Interviewer: The target is a trigger factor C-terminal domain-containing protein from the Parcubacteria group.

Target sequence: MAEFKIEEPKFNPQQIEEISQRAQELIGNTVESPQKREVLKEVIREKIQTAYLPKVNPQQQEEEIPAKFSQIKNLPEEKKVDALVKIAIQDSIADAVKNAQKLGPYYIDALHDALVDEFLNILIQQKKI

Starting nanobody binder: QVQLVESGGGLVQPGGSLRLSCAASGFISSISLMGWYRQAPGKQRELVARFLLFFFAIYADSVKGRFTISGDNAKNTVYLQMNSLKPEDTAVYYCNADSLVDPDSDEYYDYWGQGTQVTVSS

Here is the predicted structure of the unmutated complex.
């Protein structure tokens, strides 16, 4: 007799704080009062770019197979982005980007679009934006 | 094995409301994605609303503002509140629970209920 359990979110708190602080910098450094969603688009783009860009050896980075990649690859197409978002929120955006890169450029774009809305909701809920 | 049992369907007039329930029972690891799909006769099954990680609700455009997904983890139950129902909402509604990916397991679970009929007609 085991429990049925719907997984509740575990947010990466260091990542949430980094995103919040960067968003507040962008808001506070402008004369205009930009829309919060547009600020998050830029912050998430920066985080994805950092994870996407190679450090010293891009060949070495691109040849690594991310954990659980085969599970993501074998999911139905409509659920692959959901899996990437789960990884980004619970583990890191960098881990999600590694998987998205192996899946193809469409998934980088799809991940960016999904994460903007998801982190906006998280930051609003936690009153960090 | 996991069972998903939908309830709350029925016949309702246009503009009316129904609340669907999906009760889950059995053995399962983590479920990451849970939601509602529907299938009208002669059409493909389509997403209606889903939770990712019990927090992120996503709705089909055709139901936004009228339907609300919610959950009660203590009862292992997910709900779909359907307001302002239209004849176009007539379909069999299915509950789906999916594990997506799990860093500690290679197992993938994709469970479906038997469905509950919703009919919106005068």
């Amino acid at each position: 007799m085991a429990e049925f359990k719907i997984e509740e979110p575990k947010f990466n708190p260091q990542q949430i704080e980094e995103i919040s602080q960067r968003a507040q910098e962008l808001i506070g450094n402008t004369v205009e009062s930009p829309q919060k969603r547009e600020v998050l688009k830029e912050v998430i783009r920066e985080k994805i770019q950092t994870a996407y860009l190679p450090k010293v050896n891009p060949q070495q980075q691109e040849e690594e197979i991310p954990a659980k990649f085969s599970q993501i690859k074998n999911l139905p197409e409509e659920k692959k982005v959901d899996a990437l978002v789960k990884i980004a929120i619970q583990d890191s955006i960098a881990d999600a980007v590694k998987n998205a890169q192996k899946l193809g450029p469409y998934y980088i774009d799809a991940l960016h679009d999904a994460l903007v809305d998801e982190f906006l909701n998280i930051l609003i809920q936690q009153k960090k934006i | 094995q996991v069972q998903l049992v939908e309830s709350g369907g029925g016949l309702v007039q246009p503009g009316g409301s129904l609340r669907l329930s999906c009760a889950a029972s059995g053995f399962i690891s983590s479920i990451s994605l849970m939601g509602w799909y529907r299938q009208a006769p002669g059409k493909q099954r389509e997403l209606v609303a889903r939770f990712l990680l019990f927090f992120f609700a996503i709705y089909a455009d055709s139901v936004k503002g009228r339907f609300t997904i919610s959950g009660d983890n203590a009862k292992n139950t997910v709900y779909l509140q359907m307001n302002s129902l239209k004849p176009e909402d007539t379909a069999v509604y299915y509950c789906n629970a999916d594990s997506l990916v799990d860093p500690d397991s290679d197992e993938y679970y994709d469970y479906w209920g038997q469905g509950t009929q919703v009919t919106v007609s005068s």

Designer: All structures and binding effects here are computed, and none is measured.

Interviewer: Numbering residues sequentially along each chain, what's the verdict on the binder mutations I31T/D102S?

Designer: Unfavourable, with much weaker predicted binding. In CDR1, I31 rests against target F4 and pairs backbones with target E7. In CDR3, the backbone of D102 hydrogen-bonds to target K68 and Q71. Threonine may offer F4 too little hydrophobic surface, but the variant cannot be placed reliably, so the cause is uncertain.

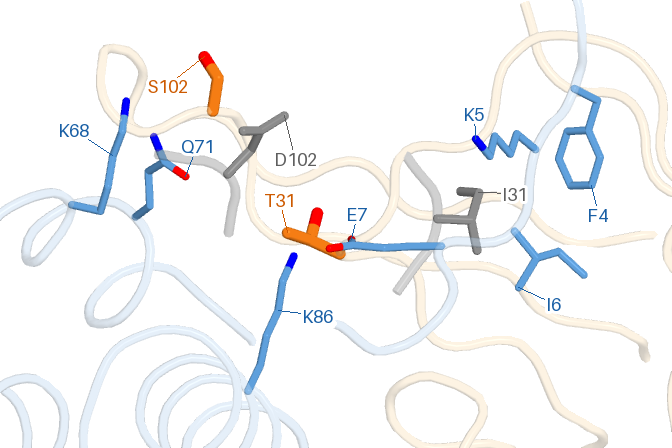
I31T/D102S overlaid on the earlier pose near target F4, E7, K68 and Q71, with old side chains gray, new ones orange and target residues blue. Only one of the repeated predictions is pictured each time, with dashes for its possible hydrogen bonds; the discussion ignores those that don't recur across predictions.

Interviewer: I'm worried L53T/D98V might wreck binding. Should I be?

Designer: Yes, binding is predicted to worsen greatly. L53 in CDR2 nestles among target E7, P9, K86 and Q90, while D98 in CDR3 forms a salt bridge with target K79. No dependable structure emerges, but threonine would fill less space and valine cannot pair with a charge.

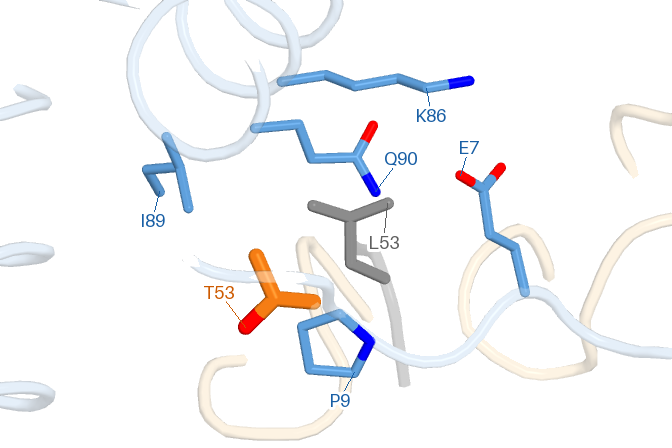
L53T overlaid on the earlier pose, beside target E7, P9, K86 and Q90.

Interviewer: Could F55Y/L100G/D102S cost the binder some of its grip?

Designer: Yes, the modelled grip loosens sharply. F55 in CDR2 touches target P9, F11, I122 and Q125, and L100 in CDR3 lies against target K79 and D82. Glycine removes a side chain and may make the loop too flexible, though the new contacts are unresolved.

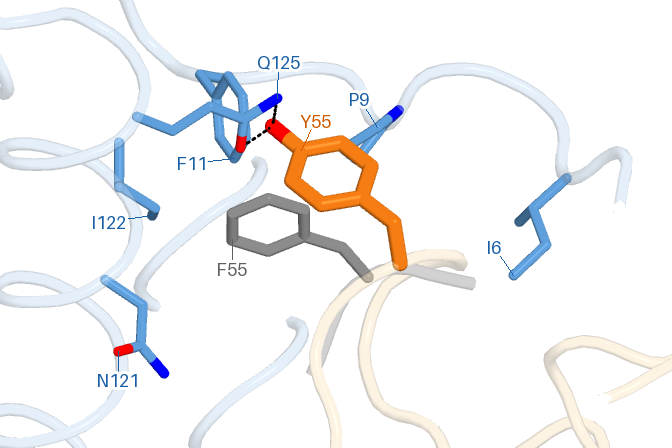
F55Y with target P9, F11, I122 and Q125.

Interviewer: What's the verdict on F55Y/I58R/D102S?

Designer: Favourable: predicted binding improves, making this the best design so far. Y55 keeps the ring's packing and adds a hydrogen bond to target Q125. In CDR2, I58 makes no lasting contact, whereas R58 forms a salt bridge with target E118. S102 keeps the backbone bond to target Q71 but loses the one to K68. The previous trial shares F55Y/D102S, so the difference between the two lies in keeping L100, adding R58, or both.

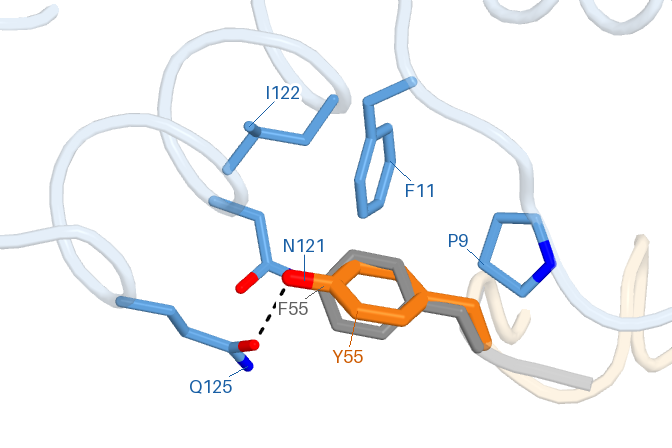
F55Y beside target P9, F11, I122 and Q125.

Interviewer: Should I worry about adding S32H/Y55G/R58Y to that design?

Designer: Yes, binding is expected to be far weaker. S32 in CDR1 hydrogen-bonds to target E7 and K86, where histidine may be too bulky. The other mutations remove the ring beside target P9 and F11 and the charge facing target E118. With no trustworthy pose, all remain suspects.

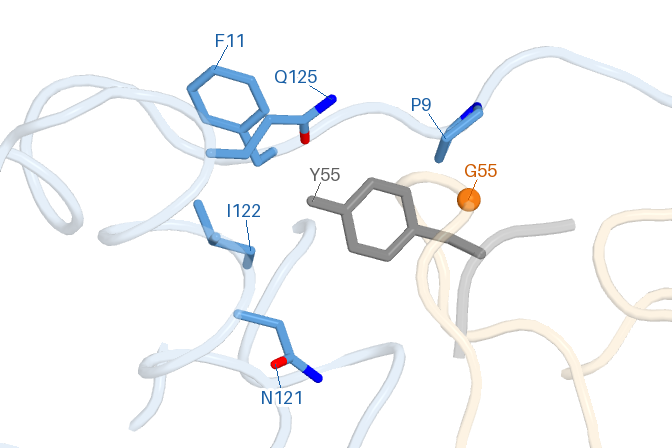
Y55G with target P9, F11, I122 and Q125.

Interviewer: Could F54N/D110E loosen the grip?

Designer: No, the predicted grip tightens, and both mutations carry forward. N54 in CDR2 touches target I6 as phenylalanine does, and E110 in CDR3 preserves the salt bridge to target K79. The binder's framework N73 also gains packing against I6. Glutamate's longer reach may help, but such similar contacts don't clearly explain the gain.

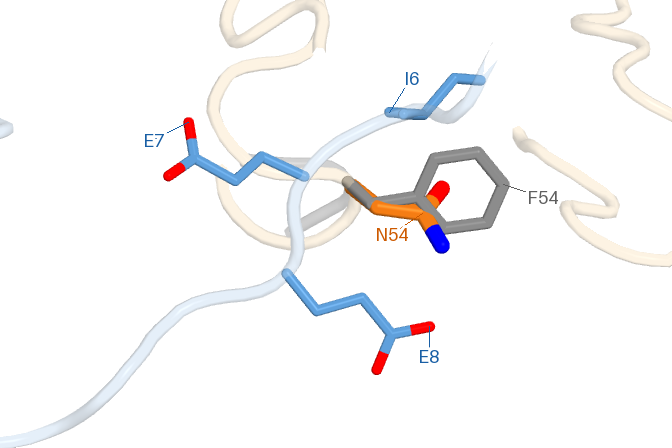
F54N next to target I6, E7 and E8.

Interviewer: What's the verdict on F56R/A97Y/Y108L?

Designer: Unfavourable, with far weaker computed binding. F56 in CDR2 lies against target I89, E118 and I122, and arginine trades that packing for a salt bridge to E118. In CDR3, Y97 reaches target I6 where alanine has no stable contact, and position 108 moves from target L75 to Q71. The whole binder shifts, losing contacts with target F4 and bringing its own R50 near target K79. Lost packing and repulsion between these positive charges may outweigh the gains.

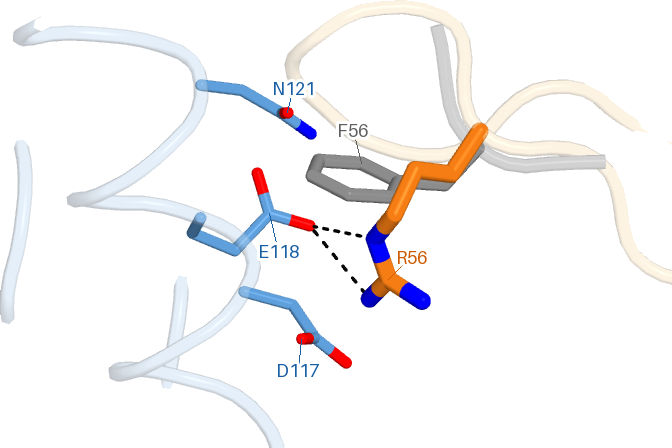
F56R near target D117, E118 and N121, with the old binder overlaid on the new pose.

Interviewer: I'm worried S99Y/P103F might hurt binding. Should I be?

Designer: Yes, the prediction is much worse. These CDR3 residues only graze the target, S99 at target K86 and P103 at target K68. The variant has no reliable placement, but large rings might crowd the loop, and proline may be holding its shape.

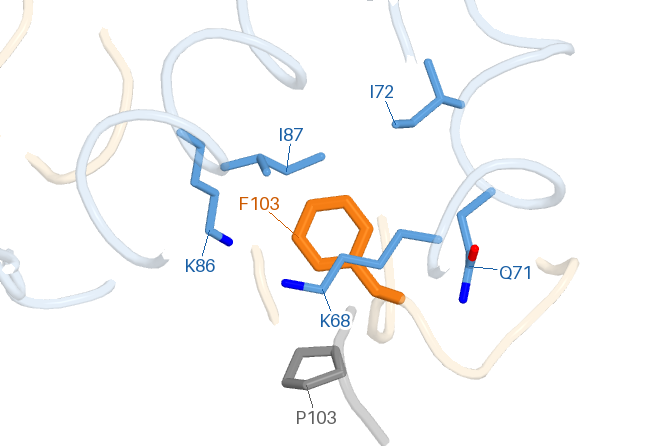
P103F with target K68, Q71 and I72.

Interviewer: Could L53V/L100I/E110W cost some grip?

Designer: Yes, a great deal in the prediction, which leaves the pose uncertain. Tryptophan cannot keep E110's salt bridge to target K79. Valine and isoleucine branch closer to the backbone than leucine, so they may fit poorly where L53 meets target P9 and K86 and where L100 meets target D82 and A83.

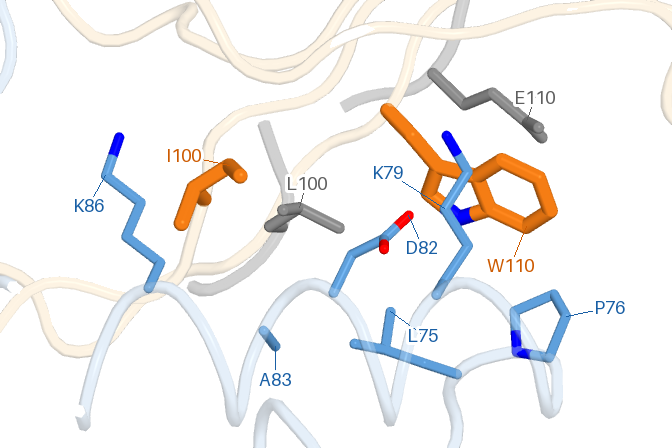
L100I/E110W beside target L75, K79, D82 and A83.

Interviewer: What's the verdict on R50Y/L52T?

Designer: Unfavourable: predicted binding falls steeply. In CDR2, R50 forms salt bridges with target D82 and E118, and L52 sits against target D82 and V85. The new contacts can't be read with confidence, but losing a positive charge and hydrophobic bulk plausibly weakens the hold on these helices.

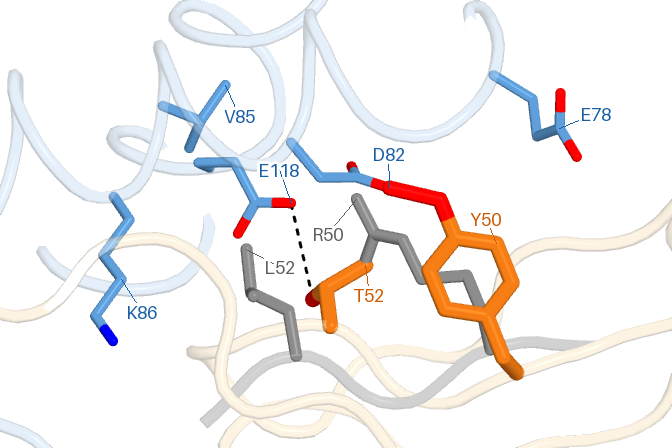
R50Y/L52T near target D82, V85 and E118.

Interviewer: Should I be concerned about Y55W/S102D?

Designer: Yes, binding is predicted to worsen. W55 still touches target P9, F11 and Q125 but lacks tyrosine's hydrogen bond to Q125. D102 keeps serine's backbone bond to target Q71. The missing hydroxyl is a reasonable explanation, although the restored negative charge could also matter.

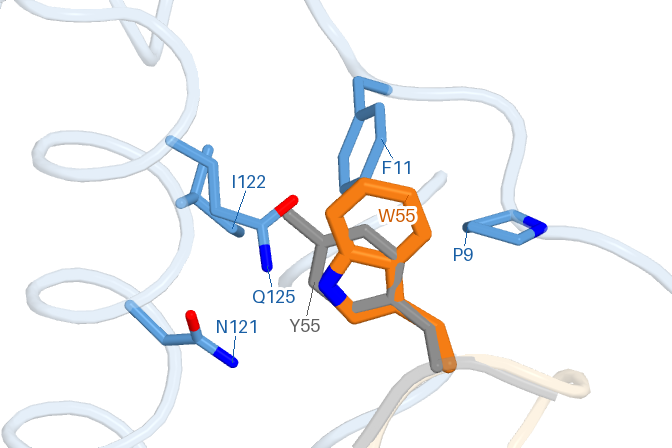
Y55W with target P9, F11 and Q125.

Interviewer: Could R58F/P103R weaken the hold on the target?

Designer: Yes, the modelled hold is far weaker. R58 touches target A114 and pairs with target E118, a charge phenylalanine cannot match. Replacing P103, at the edge of target K68, may also unsettle CDR3. No clear structure separates these possibilities.

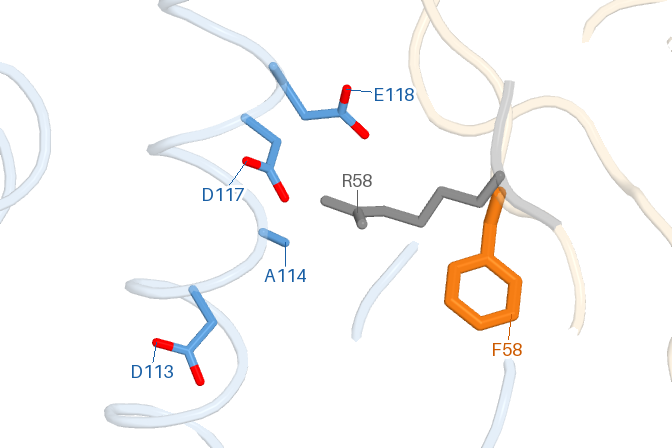
R58F overlaid on the earlier pose near target A114, D117 and E118.

Interviewer: What's the verdict on L53G/Y55F/S102D?

Designer: Unfavourable, with far weaker predicted binding. G53 gives up leucine's contacts with target E7, P9, K86 and Q90, while binder F55 loses target Q125 and binder D102 lets go of target Q71. The binder moves, and its I31 loses backbone pairing with target K5 and E7. New contacts, including a salt bridge from binder D106 to target K73, apparently don't compensate. L53 may serve as an anchor, though the other mutations could contribute too.

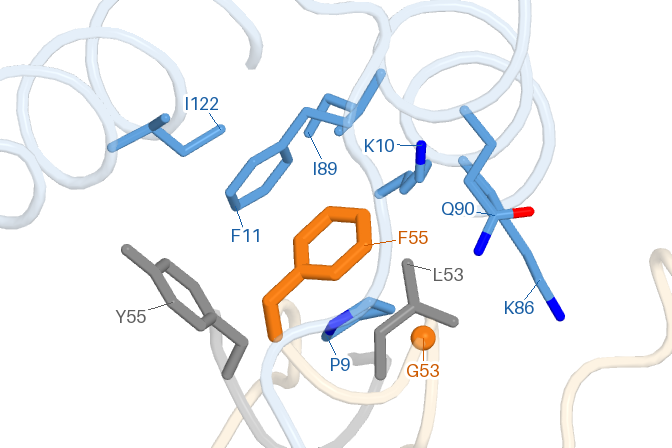
L53G/Y55F with target P9, F11, K86 and Q90.

Interviewer: Should I worry about F56N/E110Q?

Designer: Yes, expected binding is much poorer. N56 touches and hydrogen-bonds to target E118 but gives up the ring's contacts with target I89 and I122. Q110 has a hydrogen bond to target K79 in place of the salt bridge, and binder R50 loses its bridge to target E118. These hydrogen bonds seem a poor exchange here for hydrophobic packing and charge pairing.

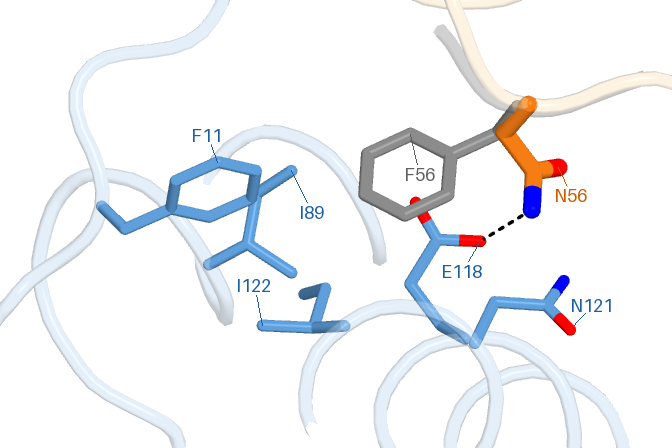
F56N beside target I89, E118 and I122.

Interviewer: Could I28T/L33K/N54F cost some grip?

Designer: Yes, the computed grip loosens greatly. In CDR1, T28 still touches target F4, while K33 swaps packing against target K79 and D82 for a salt bridge to D82. F54 stays against target I6. Despite new hydrogen bonds elsewhere, binder I31 and N96 lose theirs to target K5 and K79. Lysine may sit badly so near K79, but no mutation is isolated.

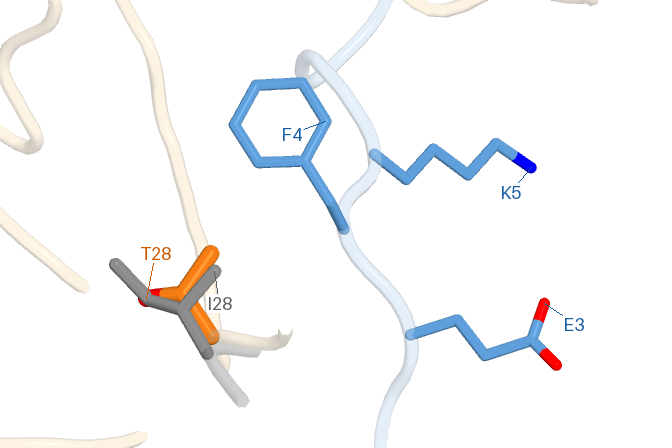
I28T with target E3, F4 and K5.

Interviewer: What's the verdict on F27L/L53F/D98Q?

Designer: Unfavourable, with much weaker predicted binding and no settled pose. F27 in CDR1 touches target M1. A ring may be too large for L53's niche by target P9 and K86, and glutamine removes D98's charge pairing with target K79.

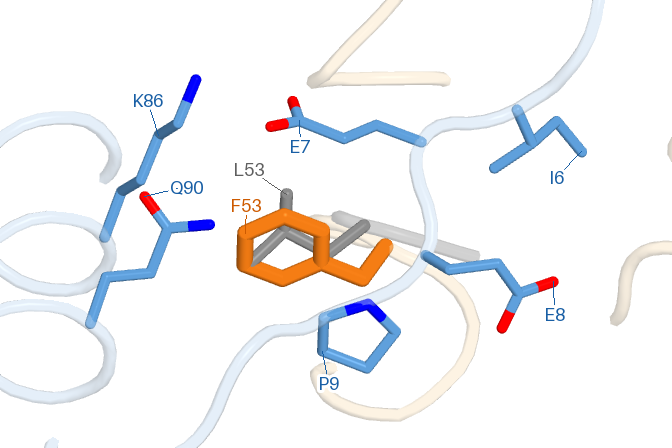
L53F among target E7, P9, K86 and Q90.

Interviewer: I'm worried S102Q/Y108R might wreck binding. Should I be?

Designer: No, binding is predicted to improve, so both mutations stay. Q102 exchanges the backbone bond to target Q71 for a hydrogen bond to target E7. R108 still lies against target L75, though near the like charge of target K79. Binder N76 gains a bond to the backbone of target I6, while some packing against target F4 disappears. The new bonds may outweigh those costs.

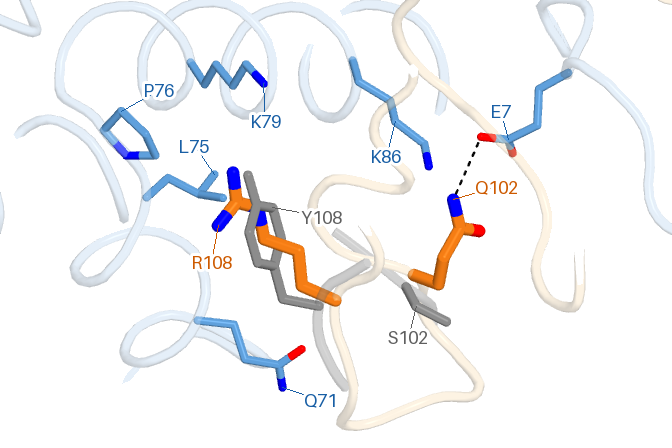
S102Q/Y108R near target E7, Q71, L75 and K79.

Interviewer: Which design is best overall?

Designer: The one carrying F54N/F55Y/I58R/D102Q/Y108R/D110E, predicted to bind far better than the start, with a confidently modelled interface.

Final sequence: QVQLVESGGGLVQPGGSLRLSCAASGFISSISLMGWYRQAPGKQRELVARFLLNYFARYADSVKGRFTISGDNAKNTVYLQMNSLKPEDTAVYYCNADSLVQPDSDERYEYWGQGTQVTVSS

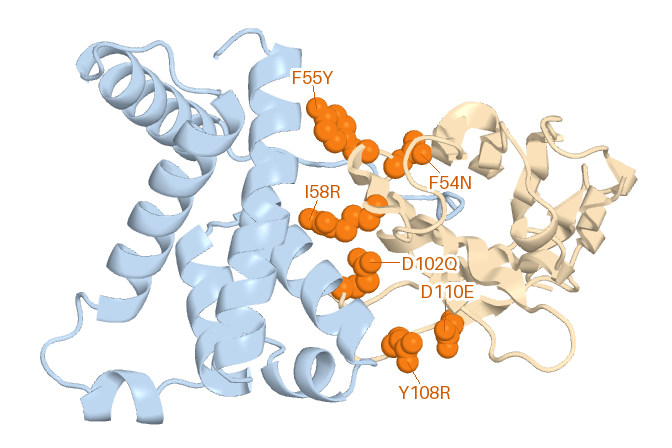
The final complex, with the target pale blue, the binder pale orange and side chains that differ from the start as orange spheres.

Interviewer: What does this target want from a binder?

Designer: The predictions favour a hydrophobic CDR2 centre: leucine at 52 and 53 against target V85 and P9, tyrosine at 55 reaching target Q125, and phenylalanine at 56 against target I89 and I122. Around it they favour complementary charges, with arginines at 50 and 58 for target D82 and E118, and acids at 98 and 110 for target K79. They also favour keeping binder I31's backbone pairing and L100's packing, with a neutral polar residue at 102.

They disfavour glycine at packing positions, removing those charges, trading hydrophobic contacts for polar ones at 33 or 56, and replacing P103. Because the mutations come in groups, each single-position preference remains an inference.